Q: The target is a SinR family protein from Alcaligenaceae, possibly a single domain of it: MKVLITYDRRLLGTRFTKLKQRIDEHFPSRWHCYDSSYIVSTDLGVTQVRELLLPALDTNDSLLVIELGNKWAGIGLSEKNRSWLDLD

The starting binder is a nanobody, numbered sequentially along its chain: QVQLVESGGGLVQAGGSLRLSCAASGYDSSKNTMGWFRQAPGKEREGVAAMTKSDDFTLYADSVKGRFTISRDKGKNTVYLQMDSLKPEDTATYYCAALRQISLRDRAEHWGQGTQVTVSS

Predicted complex (target, then binder):
């Protein structure tokens, strides 16, 4: 399934590098979209994704994880990203 | 060539304990996500436990949570499954696996040959 990971990049500051590295390391099927979000393909539930990412965060950081359905609509997406979004 | 070799299986009475080992060669298990799977006769193989390469995130099947513990010794390139409070339902062939990502449902890149665990009542 696909899961949205969203955060405020400005508030993370230098910890964004750690968060990015951790997402890249554990979610090989992923898309870093719109600076403040990733979409990942995973078998983990949203609570497990949040727990996996906690070591890259400080107690004052904010992060939201949402399970996505399979319907989407977009403008200005590359063919690669449109194709990736349609993969189950 | 990658090899994963399980050991430590055997016959044990219900309530007993076993520790399985998975020795890796041709593969650095400390830099990869690793897991344990099991298959009872006539059943599909199921994920039992998995851990990320950083050792700071683990998954367990609900049926083994609180009884089984995955760990590794990076210096020995070995992954362990400590199995406590064993039940007859835990009887299966246990497989070590190298995973692309953390999951109990993901398909492994590499499998060991398996070690038999039999729990008698």
């Amino acid at each position: 399934m696909k899961v949205l990971i969203t955060y405020d990049r400005r508030l993370l500051g230098t910890r964004f590098t750690k968060l990015k590295q951790r997402i890249d390391e554990h979610f090989p099927s992923r898309w870093h979209c719109y600076d403040s979000s990733y979409i990942v393909s995973t078998d983990l539930g949203v609570t497990q994704v949040r727990e996996l990412l906690l070591p890259a965060l400080d107690t004052n950081d904010s992060l939201l994880v949402i399970e996505l359905g399979n319907k989407w609509a977009g403008i200005g997406l590359s063919e690669k990203n449109r194709s990736w979004l349609d993969l189950d | 060539q990658v090899q994963l070799v399980e050991s430590g299986g055997g016959l044990v009475q219900a309530g007993g304990s076993l520790r399985l080992s998975c020795a890796a060669s041709g593969y650095d298990s400390s830099k990869n996500t690793m897991g344990w799977f099991r298959q009872a006769p006539g059943k599909e193989r199921e994920g039992v436990a998995a851990m990320t390469k950083s050792d700071d995130f683990t998954l367990y099947a609900d049926s083994v949570k609180g009884r089984f513990t995955i760990s590794r010794d990076k210096g020995k390139n070995t992954v362990y499954l400590q199995m406590d409070s064993l039940k007859p339902e835990d009887t299966a062939t246990y497989y070590c696996a190298a995973l692309r990502q953390i999951s109990l449902r993901d398909r492994a890149e590499h499998w060991g040959q398996g070690t038999q665990v039999t729990v008698s009542s």

Where do they meet?

A: The site spans the target's helical residues Arg22, Glu25, His26, Gln48, Glu51, Leu52 and Pro55, strand residues Ser41 and Thr42, and loop residues Pro28, Asp43 and Leu44. The nanobody's CDR2 lies mainly against the helices, and its CDR3 against the loops. All structures and binding effects here are model predictions, so experiments might show otherwise.

Q: Does R100K, in CDR3, improve recognition of the target?

A: No, predicted recognition is essentially unaffected. Arginine and lysine both only graze the target's Pro28, so exchanging one long, positive side chain for another changes little. The starting design remains the current lead.

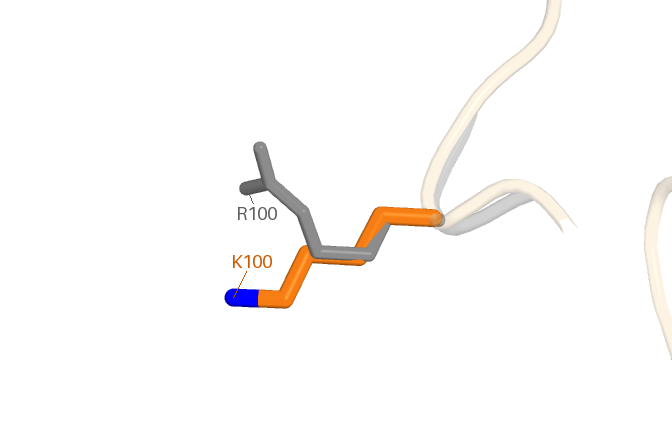
R100K, with the old side chain gray and the new one orange; target residues are blue in these close-ups, but none is near enough to appear here. Throughout, dashed lines are the polar contacts of just the one model drawn; the description keeps to bonds found in a majority of the models.

Q: Would the D55G/R105K mutant outcompete the current lead?

A: Yes, it is predicted to, and it becomes the lead. In CDR3, Arg105 rests against the target's Asp43, while Lys105 keeps that contact and adds a salt bridge. CDR2 position 55 has no lasting contact either way. The new charge pair may help, but so might glycine's backbone freedom or the removal of an acidic residue.

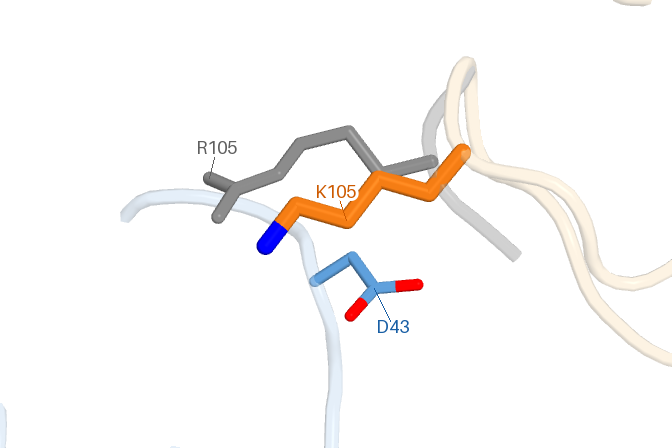
R105K beside the target's Asp43.

Q: Does D56N/Q101T retain less affinity than the current lead?

A: Yes, far less is predicted, and it is dropped. In the lead, CDR2's Asp56 forms a salt bridge with the target's Arg22, and CDR3's Gln101 lies against the target's Pro28. Asparagine removes the charge and threonine shortens the reach. Either could matter, and the mutant has no reliable placement from which to read new contacts.

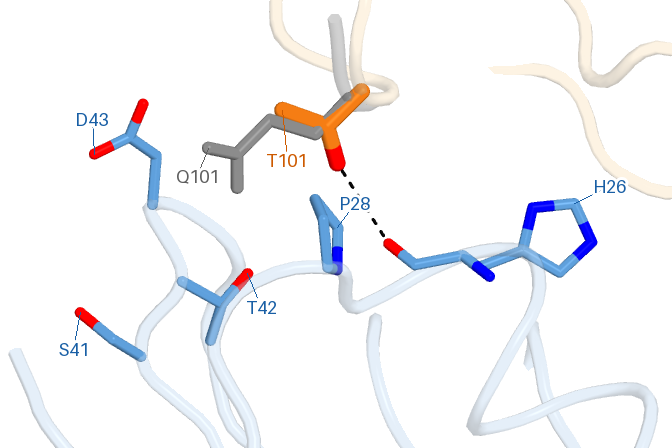
Q101T with the target's His26, Pro28, Ser41, Thr42 and Asp43.

Q: Does D56Q/S103R make the binder stick better?

A: No, predicted binding is much worse, so the lead stays. Glutamine cannot supply the charge that pairs with the target's Arg22, and bulky arginine replaces CDR3's Ser103, which nestles against the target's Asp43 and hydrogen-bonds to it. The mutant's position is uncertain, and this pair alone cannot apportion the loss.

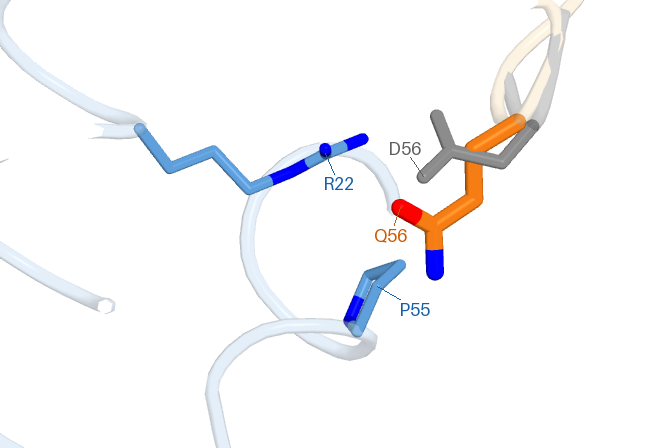
D56Q laid onto the earlier design's pose, near the target's Arg22 and Pro55.

Q: Does D56Q by itself improve recognition?

A: No, predicted recognition worsens sharply, and it is set aside. This one substitution is enough to leave the binder without a dependable docking position. Glutamine is neutral and longer than aspartate, which suggests that the target's Arg22 needs a negative partner, a short one, or both.

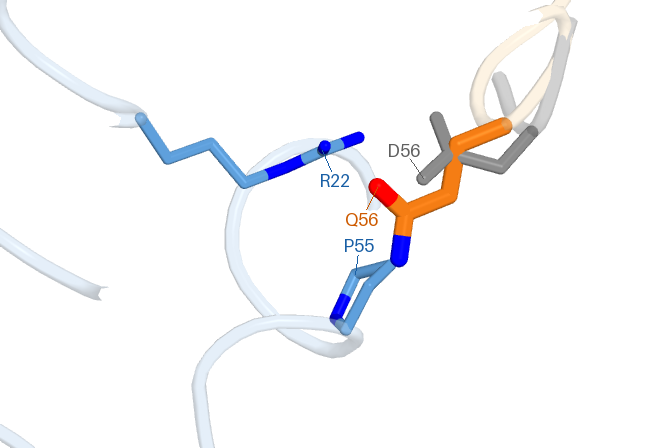
The single substitution D56Q overlaid on the earlier pose, with the target's Arg22 and Pro55.

Q: Would D56E/I102G outcompete the current lead?

A: No, it is expected to lose by a wide margin, so the lead stands. Glutamate keeps the charge facing the target's Arg22 but adds a carbon. Glycine removes the CDR3 side chain that covers the target's hydrophobic Leu44. Both changes could disturb the fit, and no trustworthy arrangement emerges to distinguish them.

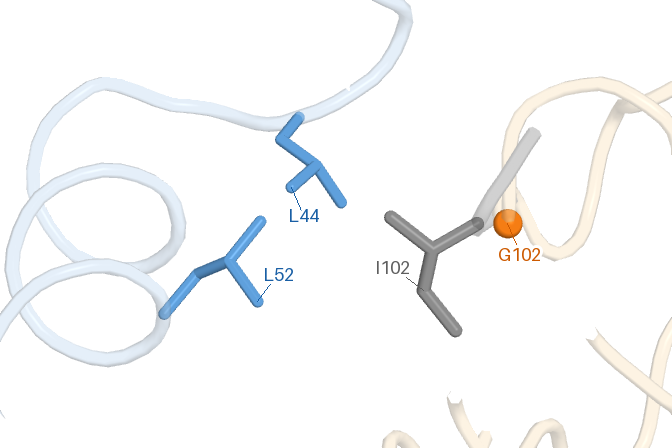
I102G laid onto the earlier design's pose, near the target's Leu44 and Leu52.

Q: Does T52I, in CDR2, retain less affinity than the current lead?

A: No, it holds more in the prediction and takes over as lead. Like threonine, isoleucine sits against the target's His26, and the binder's Asp56 now also touches the target's Pro55. Isoleucine keeps threonine's branched shape but is larger and nonpolar, so it probably fits more snugly against the histidine ring.

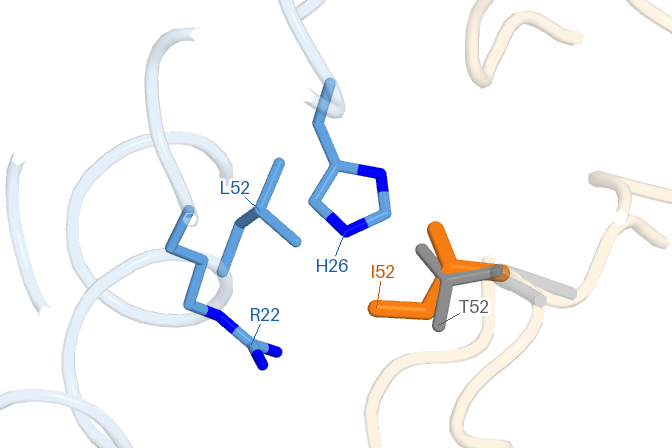
T52I among the target's Arg22, His26 and Leu52.

Q: Does N32H/K53P make the binder stick better?

A: Yes, predicted binding improves, and both substitutions are carried forward. In CDR2, Lys53 lies against the target's Glu25 and forms a salt bridge with it, whereas proline only brushes Glu25 and His26. CDR1 position 32 makes no persistent contact before or after. The contacts do not explain the gain. Proline may stiffen the loop usefully, but its effect cannot be separated from histidine's.

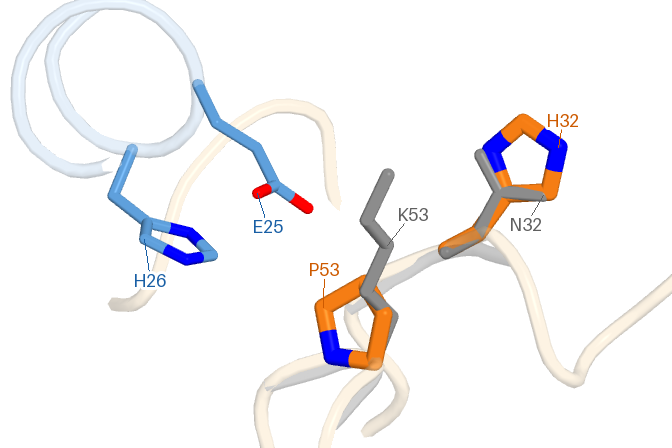
K53P and N32H, with the target's Glu25 and His26.

Q: Does D56S improve recognition?

A: No, predicted recognition is far worse, and Asp56 stays. Serine hydrogen-bonds to the target's Arg22, but both the salt bridge and the contact with the target's Pro55 are gone. A neutral hydrogen bond appears to be a poor replacement for the charge pair.

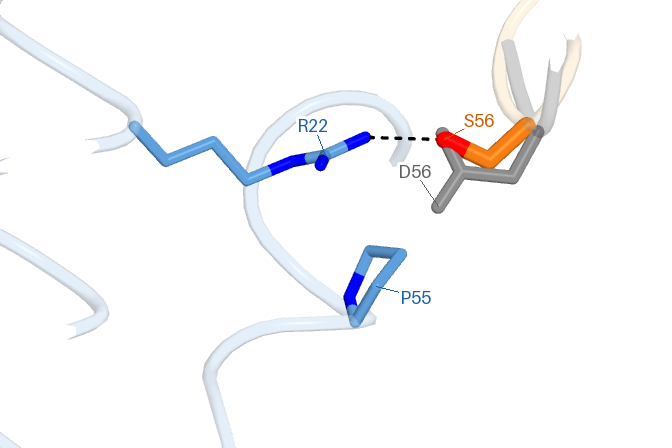
D56S near the target's Arg22 and Pro55.

Q: Would I52Y/R100F outcompete the current lead?

A: No, it is predicted to lose badly and is discarded. In the current lead, Ile52 fits against both His26 and Leu52 of the target, while Arg100 just skims the target's Pro28. Tyrosine may be too large for isoleucine's space, but the mutant cannot be placed with confidence, and phenylalanine could also contribute.

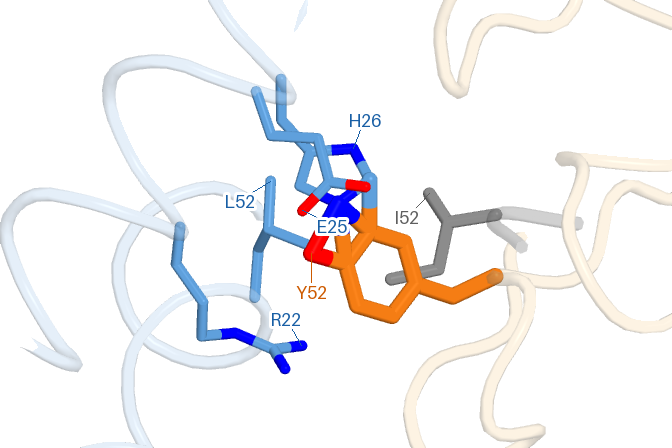
I52Y with the target's Arg22, Glu25, His26 and Leu52.

Q: Does R100S alone retain less affinity than the current lead?

A: No, it is expected to hold more, and it becomes the lead. Serine, like arginine, hardly reaches the target's Pro28, and the binder's Lys105 actually loses its salt bridge to the target's Asp43. Contacts therefore do not account for the improvement. Since lysine here made no difference, shedding length or positive charge may suit CDR3.

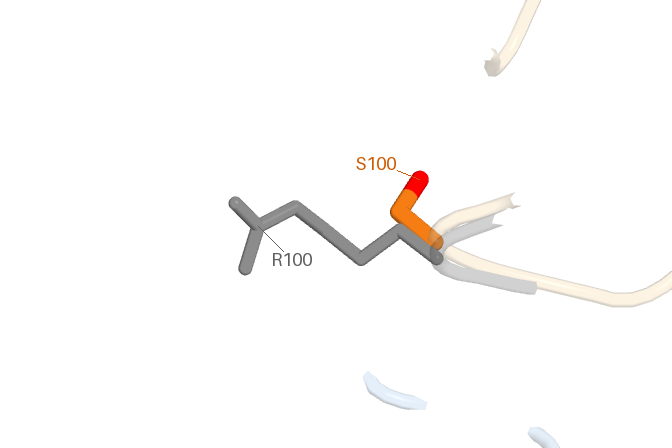
R100S, with no target residue close enough to be drawn.

Q: Does P53K/D106A make the binder stick better?

A: No, predicted binding is worse, so the lead is kept. Lys53 replaces proline's glancing contacts with packing and a salt bridge at the target's Glu25, and Lys105 regains its bridge to the target's Asp43. CDR3 position 106 has no stable target contact as aspartate or alanine. Extra salt bridges evidently need not help, and either substitution might alter the shape of its loop.

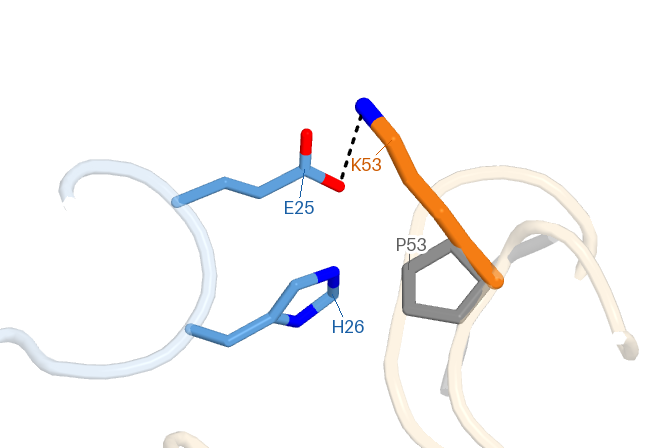
P53K beside the target's Glu25 and His26.

Q: Does F57D/S103N improve recognition?

A: No, predicted recognition falls steeply, and neither substitution is kept. CDR2's Phe57 spreads across the target's Gln48, Glu51 and Leu52. Aspartate would remove that broad surface and put a negative charge near Glu51. Asparagine may also upset Ser103's hydrogen bond to the target's Asp43. With no credible placement for the mutant, both explanations remain inferences.

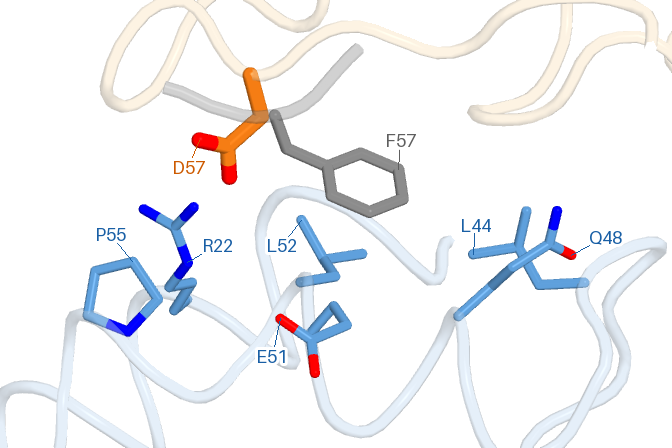
F57D laid onto the earlier design's pose, with the target's Arg22, Leu44, Gln48, Glu51, Leu52 and Pro55.

Q: Would L59I, in CDR2, outcompete the current lead?

A: Probably not; they look evenly matched in the prediction, and Leu59 stays. Leucine touches the target's Leu44 and Gln48, while isoleucine keeps only Leu44. The hydrophobic contact may be the more important of the two.

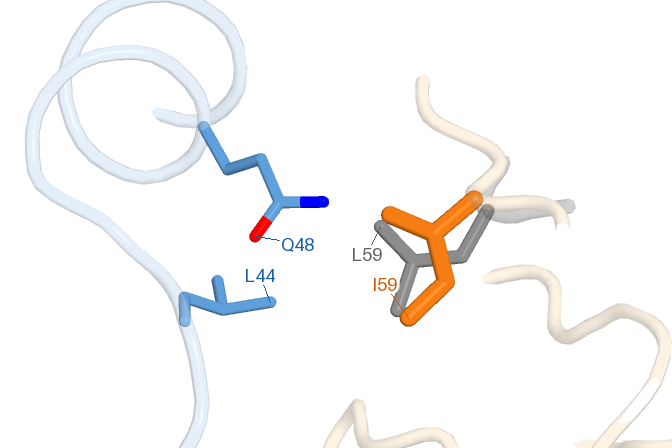
L59I near the target's Leu44 and Gln48.

Q: Does D56E on its own retain less affinity than the current lead?

A: Yes, less is predicted, so aspartate remains. Glutamate preserves the salt bridge to the target's Arg22 and touches the target's Pro55, a contact that Asp56 lacks in the current lead. The loss is milder than with glutamine or serine in earlier leads. Charge thus seems to matter most, with aspartate's shorter reach probably giving the better geometry.

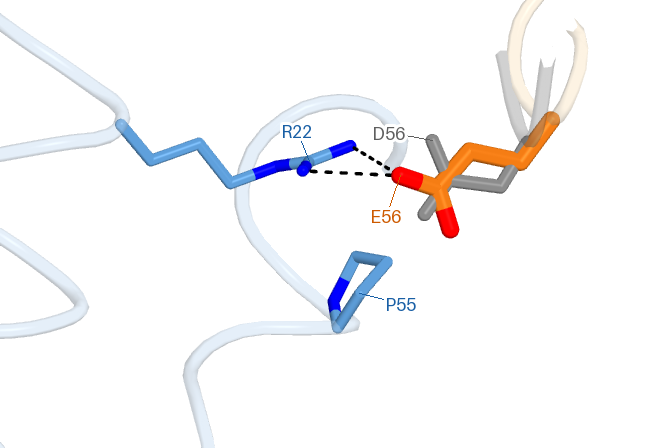
D56E with the target's Arg22 and Pro55.

Q: Does I102V make the binder stick better?

A: No, predicted binding stays roughly where it is, and Ile102 is retained. Isoleucine presses on the target's Leu44, whereas the smaller valine only lightly meets the target's Leu44 and Leu52. Losing one carbon seems tolerable when the side chain remains branched and hydrophobic.

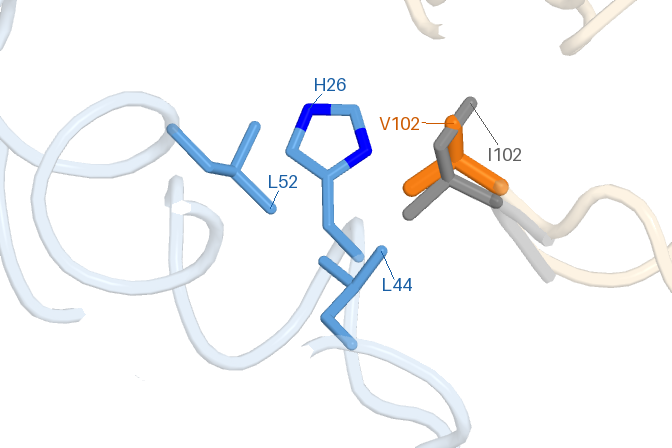
I102V near the target's His26, Leu44 and Leu52.

Q: Does I52T/P53K improve recognition?

A: No, predicted recognition worsens, and the lead is unchanged. Thr52 keeps the contact with the target's His26 but loses the target's Leu52, while Lys53 again packs and pairs with the target's Glu25. The result agrees with the earlier gain from T52I. Both mutants that restore Lys53 fare worse, though each carries a second substitution.

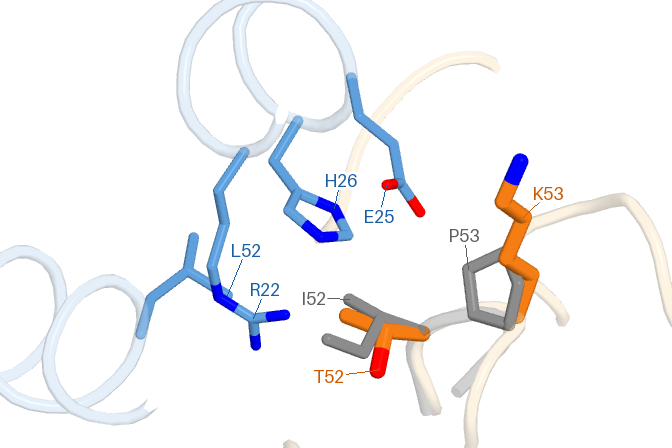
I52T/P53K with the target's Arg22, Glu25, His26 and Leu52.

Q: Which design is best overall?

A: The one carrying N32H/T52I/K53P/D55G/R100S/R105K, which is predicted to bind far better than the start, with a confidently modelled interface: QVQLVESGGGLVQAGGSLRLSCAASGYDSSKHTMGWFRQAPGKEREGVAAMIPSGDFTLYADSVKGRFTISRDKGKNTVYLQMDSLKPEDTATYYCAALSQISLKDRAEHWGQGTQVTVSS

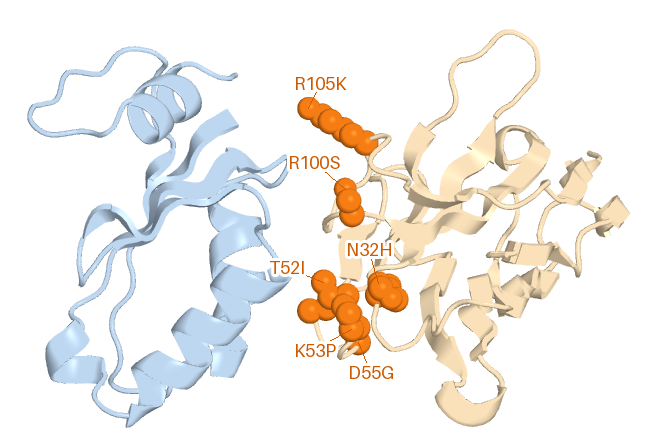
The final complex, with the target pale blue, the binder pale orange and the side chains that differ from the start as orange spheres.

Q: What does this target want from a binder?

A: Most clearly, the predictions favor a short, negative side chain at binder position 56, facing the target's Arg22. Glutamate is second best, and the neutral replacements tried fare far worse.

They also favor hydrophobic coverage: Ile52 against the target's His26 and Leu52, Phe57 across its Gln48, Glu51 and Leu52, and leucine or isoleucine at 59 with isoleucine or valine at 102 near its Leu44.

In the final CDR3, Gln101 rests on the target's Pro28. The target's Asp43 receives a hydrogen bond from Ser103, packing from Lys105 and a salt bridge from Arg107, suggesting a preference for polar and positive neighbors. Small serine is favored at 100. His32, Pro53 and Gly55 belong to improved mutants, though none is tested alone.

The predictions argue against neutralizing Asp56 or adding salt bridges for their own sake, as with the target's Glu25. Tyrosine at 52, aspartate at 57, glycine at 102 and larger residues at 103 also look risky, although that evidence comes only from paired substitutions.